# Mutating a minibinder against an HxlR-type protein

The target is an HTH hxlR-type domain-containing protein from Sulfolobales.

Target sequence: MRVSKSKKPTEICPIVSAIAIIGSEPKLLTIRYLLDGPKRFNELQRLTSLSSKTLSKTLKELENHGIVERKIINSHPIVAVYELTDKGKDLKRVFDELRRWGEKFALTKIAVMNSIRVNQEF

Starting binder: HLSLEEQDEAILNLFRFLLVFLDEAMKRGGGVMSKEDRKFFKEGWNKLMDMVKAFQKRAAEEEAEEEEQQ

The two are predicted to dock like this:
């Protein structure tokens, strides 16, 4: 084992690592809406239904991970949008591939969905 | 005791399901999820993160054990 990666010692699944980096439902929601294009803070707040405090924290964390960037598109008045970085767009490709995952797993999706609902009612 | 591979597969299945659910819930709500769908999604995501945290903790423990034995 001469060649080591600079990060995690586990080599099991990059997708698990990506899920961990997302880490929270607010981050996933914010990423999901940004897949549709750049959005202003107030647009994201309306779409996600997150409080101003939670959304601000979420965006800062996504910026720290290099997933989202804030871009000034007008300076008089100041207009800022948030958009996915190239790293964040790579997550889009992962999401798209998971959605395209073979139709033979449609029944599995239904079974997992029902299992989650039953467990959540407890 | 589930292997890391078995835990990884379970995490992927739940994650894939939640992504599909999110897209469908957003379509049903015209781009904004209903309160019911958002609550369900939030609880499902929390469960996914519990599984991910347990997976990462166990993976780190197994790696430490392997290093001690070599």
């Amino acid at each position: 084992m001469r060649v080591s990666k600079s990060k995690k010692p586990t080599e099991i699944c990059p997708i698990v690592s990506a899920i961990a980096i997302i880490g929270s439902e607010p981050k996933l929601l914010t990423i999901r809406y940004l897949l549709d294009g750049p959005k202003r803070f107030n647009e994201l707040q309306r779409l996600t239904s997150l409080s101003s405090k939670t959304l601000s924290k979420t965006l800062k964390e996504l910026e720290n991970h290099g997933i989202v960037e804030r871009k000034i598109i007008n300076s008089h008045p100041i207009v800022a949008v948030y958009e996915l970085t190239d790293k964040g767009k790579d997550l889009k490709r992962v999401f798209d591939e998971l959605r395209r995952w073979g139709e033979k797993f449609a029944l599995t999706k239904i079974a997992v969905m029902n299992s989650i609902r039953v467990n959540q009612e407890f | 005791h589930l292997s890391l591979e078995e835990q990884d597969e379970a995490i992927l299945n739940l994650f894939r399901f939640l992504l599909v659910f999110l897209d469908e819930a957003m379509k049903r709500g015209g781009g904004v999820m209903s309160k019911e769908d958002r609550k369900f999604f939030k609880e499902g995501w929390n469960k996914l993160m519990d599984m991910v945290k347990a997976f990462q903790k166990r993976a780190a423990e197994e790696e430490a054990e392997e290093e001690e034995q070599q």

All structures and binding outcomes described here were computed rather than measured.

## Trial 1: Q56E

The binder received Q56E in helix 2, and predicted binding was unchanged. Glutamine and glutamate both only grazed the target's A20, so the new charge apparently had little to act on. The starting sequence remained the working design.

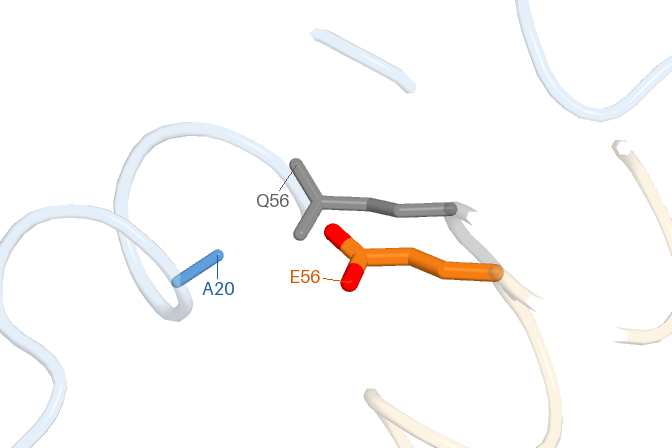
Q56E beside target A20, with the old side chain in gray, the new one in orange and the target in blue. The close-ups each come from a single predicted structure, whose polar contacts are dashed; the text counts only contacts that most of the models share.

## Trial 2: Q69E

The Q69E variant was expected to bind about as well as the working design. Neither residue made lasting contact with the target from this far end of helix 2, and the mutation was dropped.

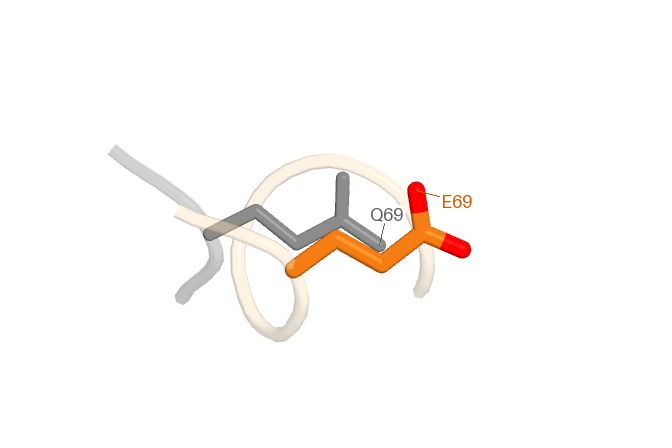
Q69E, with no target residue near enough to draw.

## Trial 3: I11N, L14E and G31L

Relative to the working design, I11N, L14E and G31L together lowered predicted affinity. In helix 1, I11 had brushed target I19 and L14 had rested on target I116, while the loop's G31 formed a backbone hydrogen bond to target Y33.

The variant could not be placed reliably on the target and was discarded. Polar groups facing isoleucines or the loss of a flexible glycine could have hurt, but no mutation was tested alone.

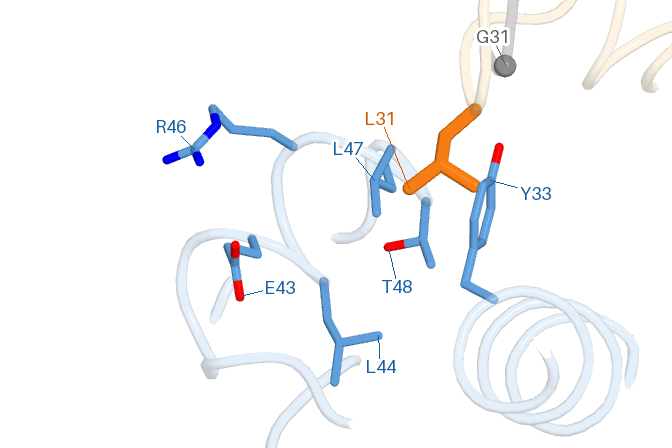
G31L laid onto the earlier design's pose, near target Y33, L47 and T48.

## Trial 4: E63V

E63V was introduced in helix 2, with no real change in predicted binding. Glutamate had skimmed target P9, and valine only skimmed target K7, apparently burying little of its hydrophobic surface. It was not kept.

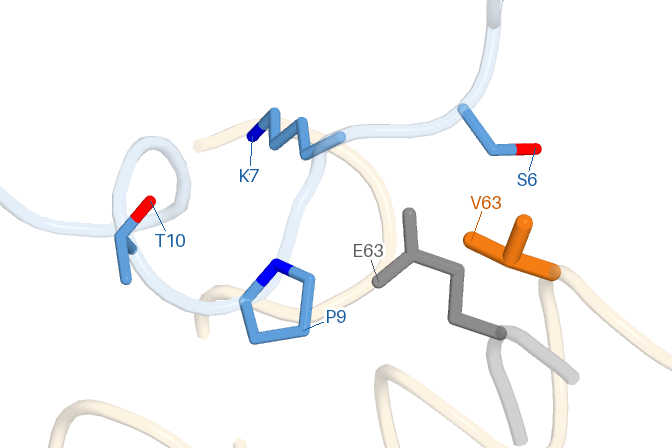
E63V near target S6, K7, P9 and T10.

## Trial 5: L22W

The L22W variant was predicted to bind less tightly than the working design. In helix 1, leucine had fitted against target L28 and R32. With tryptophan, no dependable binding arrangement emerged, perhaps because its large ring did not fit there. Leucine stayed.

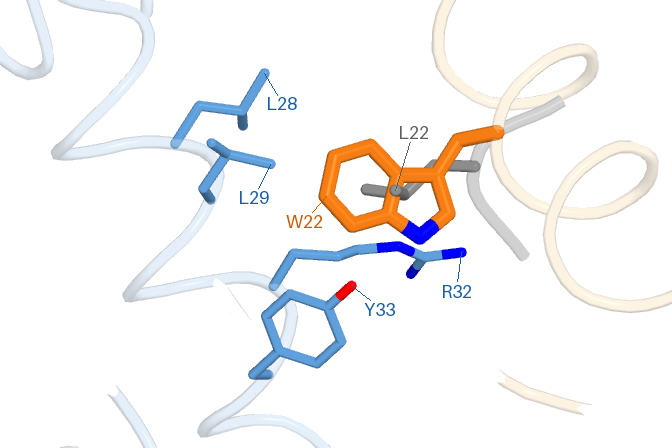
L22W among target L28, L29, R32 and Y33.

## Trial 6: M33Q

Compared with the working design, M33Q reduced computed affinity and was rejected. This loop methionine had only lightly touched target L29 and Y33, and the variant's placement was uncertain. Such faint contacts did not explain the decline.

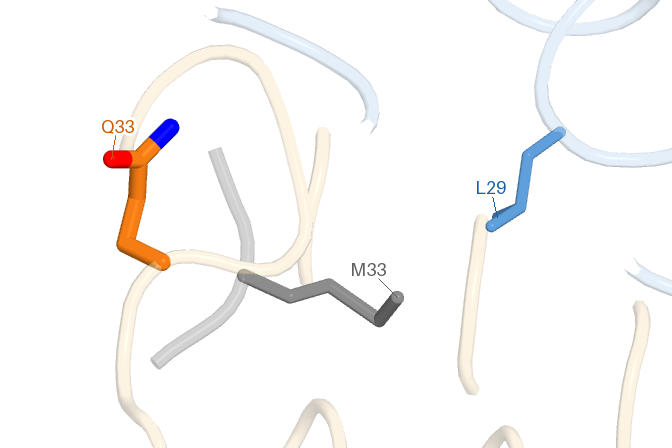
M33Q beside target L29.

## Trial 7: R16A

Helix 1 received R16A, and predicted binding improved. Arginine had lain against target L98 and W101, whereas alanine kept only W101. Elsewhere, binder I11 gained contact with target V16, and binder F55 lost target I12.

A small nonpolar residue may have suited this hydrophobic patch better than a long charged one, and alanine also favors helices. R16A entered the working design.

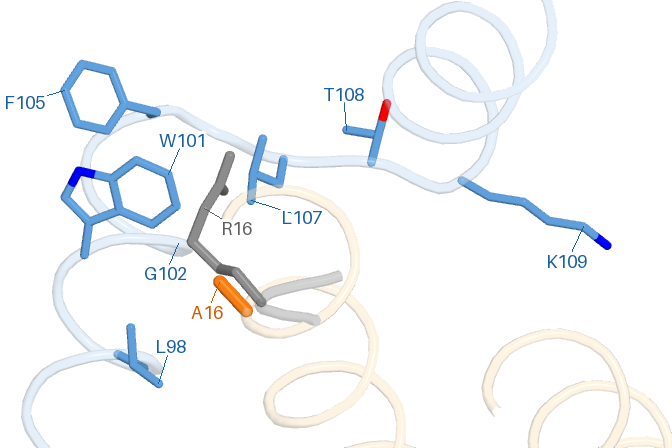
R16A near target L98, W101, G102 and K109.

## Trial 8: W45T

The W45T variant was expected to bind far more tightly than the working design. From helix 2, tryptophan had spread across target I19, I22, S24, E25 and L28, while threonine touched only E25. However, binder L14, F15 and M49 gained contacts with target V112, L28 and A20, respectively, although binder V32 lost target L47.

The bulky ring may have kept its neighbors from settling onto the target, so a residue with many contacts can still be worth replacing. W45T was carried forward.

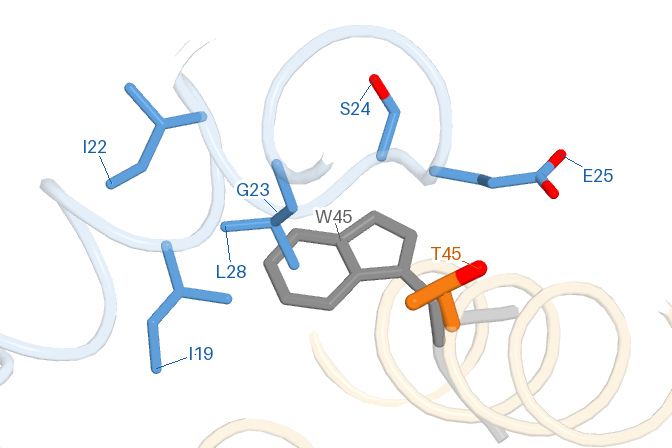
W45T facing target I19, I22, G23, S24, E25 and L28.

## Trial 9: D8A, N13E and F55Y

Against the working design, the combination of D8A, N13E and F55Y raised predicted affinity. In helix 1, D8 had grazed target C13 and V16, whereas alanine settled against C13. Binder N13 had made only glancing contacts, but glutamate leaned on target W101 and formed a salt bridge with target K109.

In helix 2, F55 had touched target C13 and V16. Tyrosine lay against target I12 and V16 and hydrogen-bonded to the C13 backbone, a bond that a phenylalanine side chain cannot form. The binder also shifted, so any of these changes could have contributed. All three mutations joined the working design.

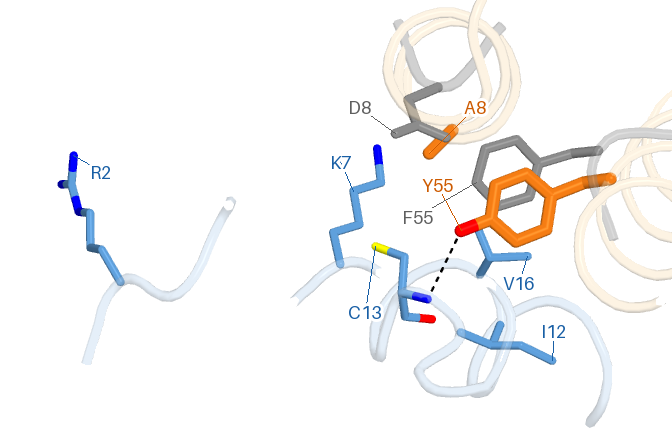
F55Y and D8A around target I12, C13 and V16.

## Trial 10: L19W

L19W was made in helix 1, and predicted binding held steady. Leucine had contacted target F95 and L98, while tryptophan reached target L28, R32, L35 and F95. Binder D23 and R38 lost their packing against target R99 and E25, respectively, so gains and losses may have canceled. Leucine was retained.

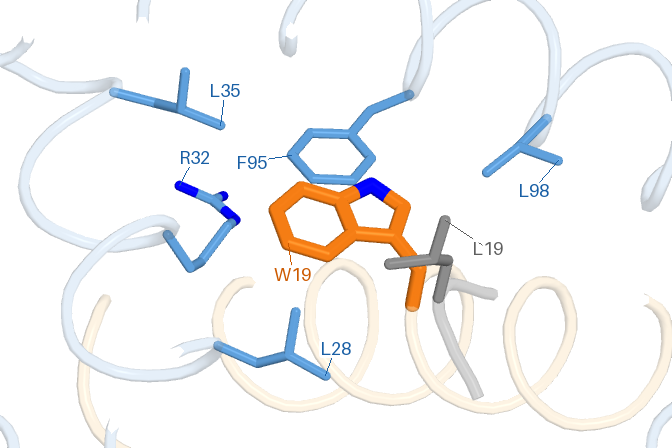
L19W among target L28, R32, L35, F95 and L98.

## Trial 11: E66A

The E66A variant was predicted to bind much like the working design and was not adopted. Shortening this side chain late in helix 2 removed its contact with target P9, which apparently contributed little.

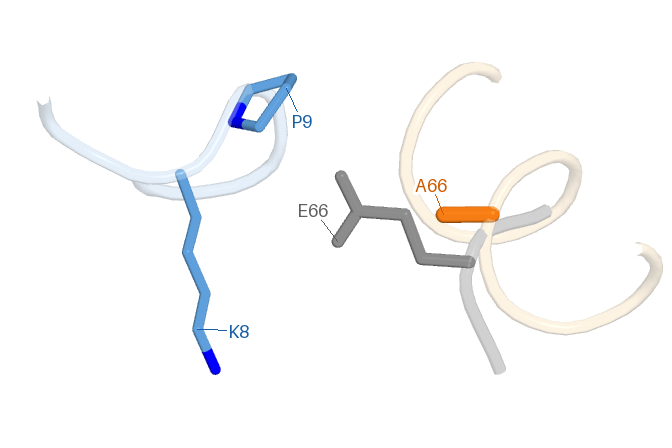
E66A near target K8 and P9.

## Trial 12: F15L, D37L and F41L

With the working design as the baseline, F15L, D37L and F41L lowered modelled affinity. Leucine at position 15 in helix 1 still met target I19 and L98, and leucine at position 41 in helix 2 still met target E25 and L29, but both lost target L28. Binder position 37 made no stable contact before or after.

The aromatic rings' reach toward target L28 may have mattered, although no single mutation could be blamed. The set was discarded.

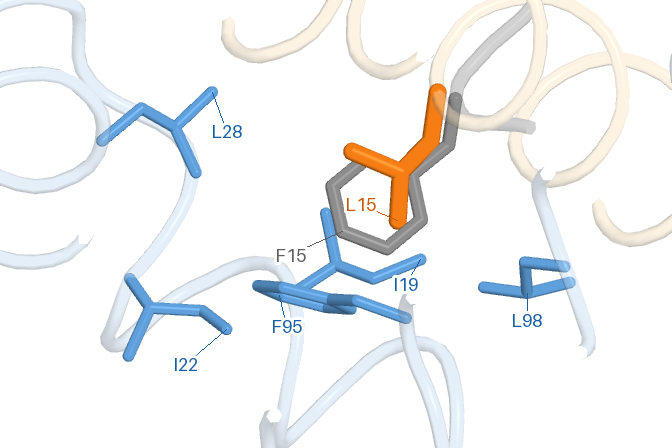
F15L among target I19, I22, L28, F95 and L98.

## Trial 13: E63S

Helix 2 received E63S, leaving predicted binding about the same. Serine gave up glutamate's faint contact with target T10. Like the earlier valine, it suggested a tolerant position and was not kept.

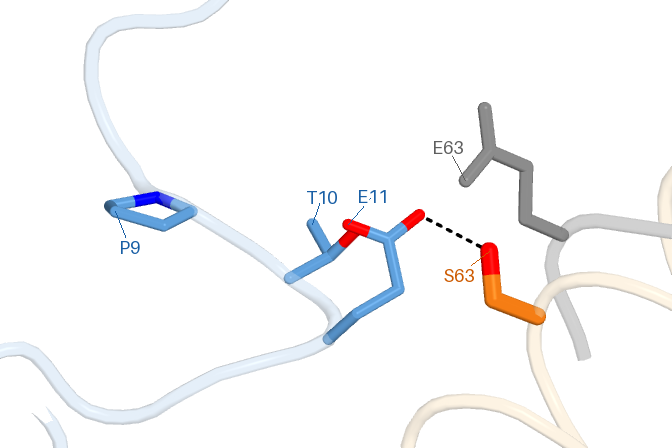
E63S near target P9, T10 and E11.

## Trial 14: F17S

The F17S variant was expected to bind about as tightly as the working design. In helix 1, phenylalanine had rested on target I110, while serine merely brushed target A106, K109 and I110. The ring seemed dispensable, though a new contact between binder M26 and target R32 may have compensated. F17 stayed.

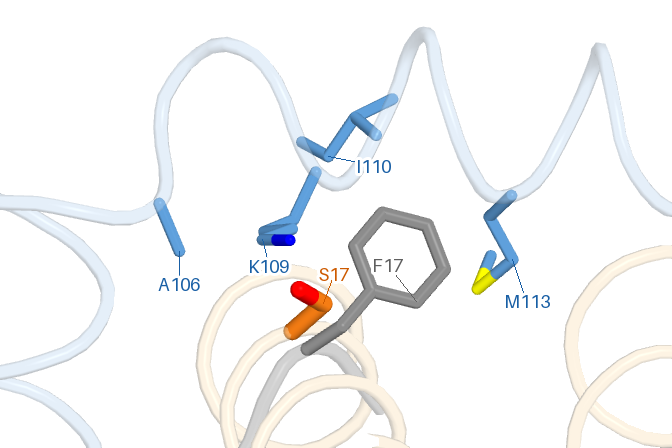
F17S beside target A106, K109, I110 and M113.

## Trial 15: G31R, F40R and E66A

Together, G31R, F40R and E66A kept predicted affinity at the working design's level. The loop's backbone hydrogen bond to target Y33 survived with arginine, so it did not require glycine. In helix 2, F40R removed a slight touch on target N114, and E66A again lost target P9. None was carried forward.

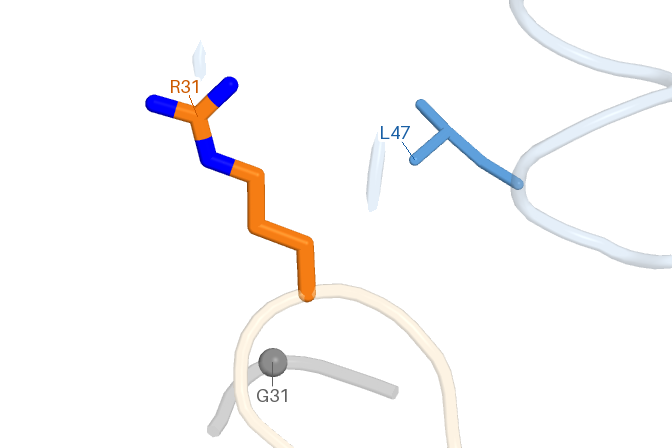
G31R beside target L47.

## Trial 16: R38K

R38K was introduced in helix 2, with no appreciable change in predicted binding. Arginine had lain against target E25 and L29, forming a salt bridge with E25 and a hydrogen bond to the target's T48 backbone. Lysine instead hydrogen-bonded to target S49. Arginine's network therefore appeared replaceable, but the working design kept it.

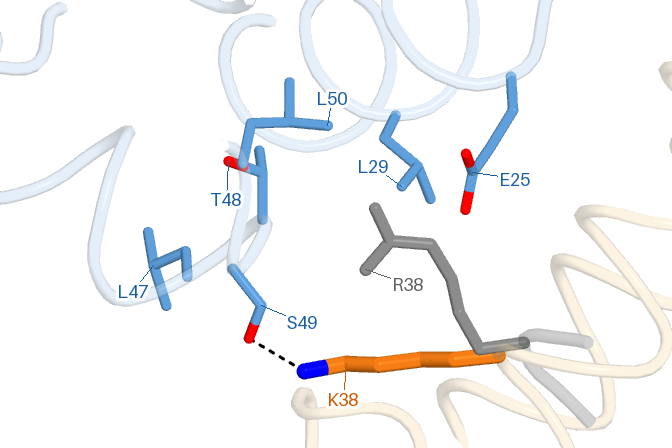
R38K near target E25, L29, T48 and S49.

## Trial 17: F41Y

The F41Y variant was predicted to bind more weakly than the working design and was rejected. Both rings reached target E25, L28 and L29 from helix 2, so these contacts did not explain the loss. The added hydroxyl may have been costly to bury beside the leucines.

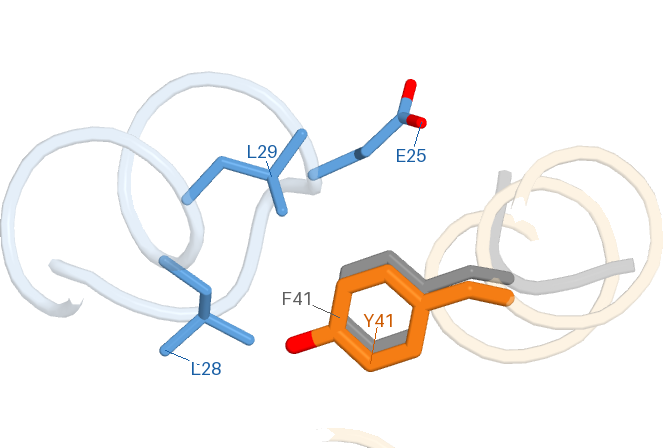
F41Y against target E25, L28 and L29.

## Trial 18: L22V

Relative to the working design, L22V decreased computed affinity. Valine preserved this helix 1 position's contact with target R32, but binder R38 lost its packing against target E25. Valine is shorter than leucine and less favorable in helices. Since tryptophan had also fared worse, leucine's intermediate size and shape seemed preferable, and it stayed.

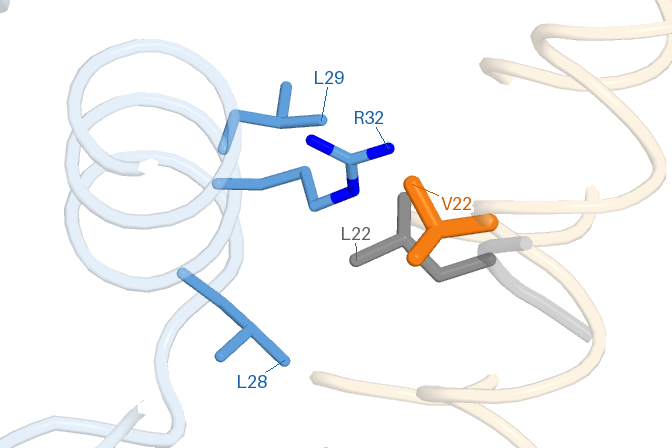
L22V near target L28, L29 and R32.

## Trial 19: A59V

A59V was made in helix 2, and predicted binding was essentially unchanged. Alanine had no lasting contact, whereas valine reached target T10, E11 and I12. Added contact at this edge of the interface apparently offered little, and the mutation was dropped.

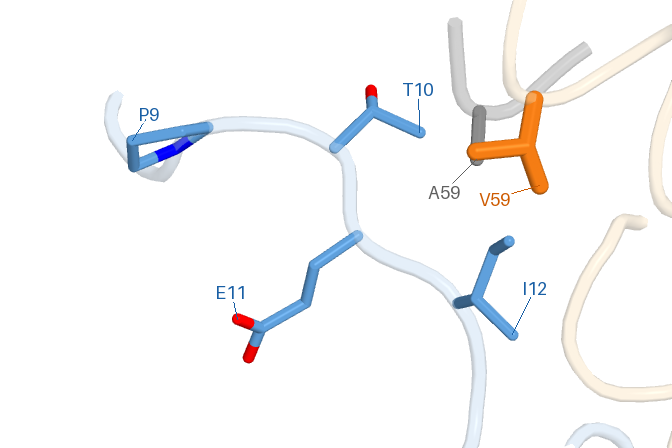
A59V beside target P9, T10, E11 and I12.

## The resulting design

The best design came from trial 9 and carried D8A, N13E, R16A, W45T and F55Y. It was predicted to bind far better than the starting binder, with a confidently modelled interface.

Final binder: HLSLEEQAEAILELFAFLLVFLDEAMKRGGGVMSKEDRKFFKEGTNKLMDMVKAYQKRAAEEEAEEEEQQ

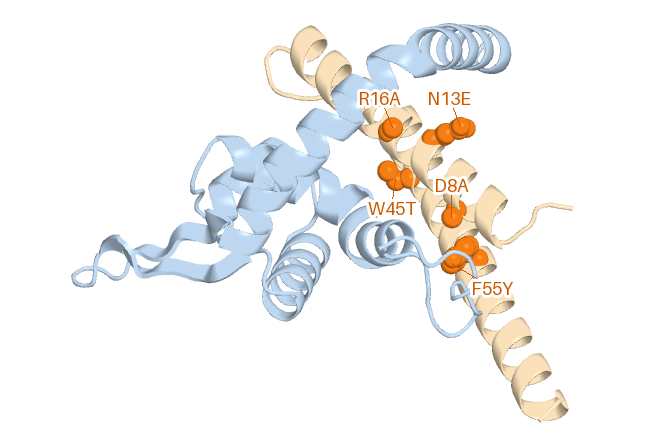
The final complex, with the target in pale blue, the binder in pale orange and the mutated side chains as orange spheres.

## What this target wants from a binder

The predictions favored a hydrophobic core with well-fitted side chains. Binder F15 and L19 covered target I19, L28, F95 and L98, while binder L48, M49 and V52 lined the target helix from V16 to G23. Among the residues tried, leucine did best at binder position 22, against target R32, and phenylalanine at position 41, against target L28 and L29.

Small residues were favored at two binder positions: alanine at 16, facing target W101, and especially threonine at 45, facing target E25. Binder A8, E13 and Y55 were favored as a group, supplying compact packing, a negative charge near target K109 and a hydrogen bond to the target's C13 backbone.

The predictions argued against restoring the binder's R16 or W45, against L22W, L22V, M33Q and F41Y, and against the combinations I11N/L14E/G31L and F15L/D37L/F41L. Binder positions 17, 19 and 38, and those tried from 56 onward, tolerated substitution without a predicted gain.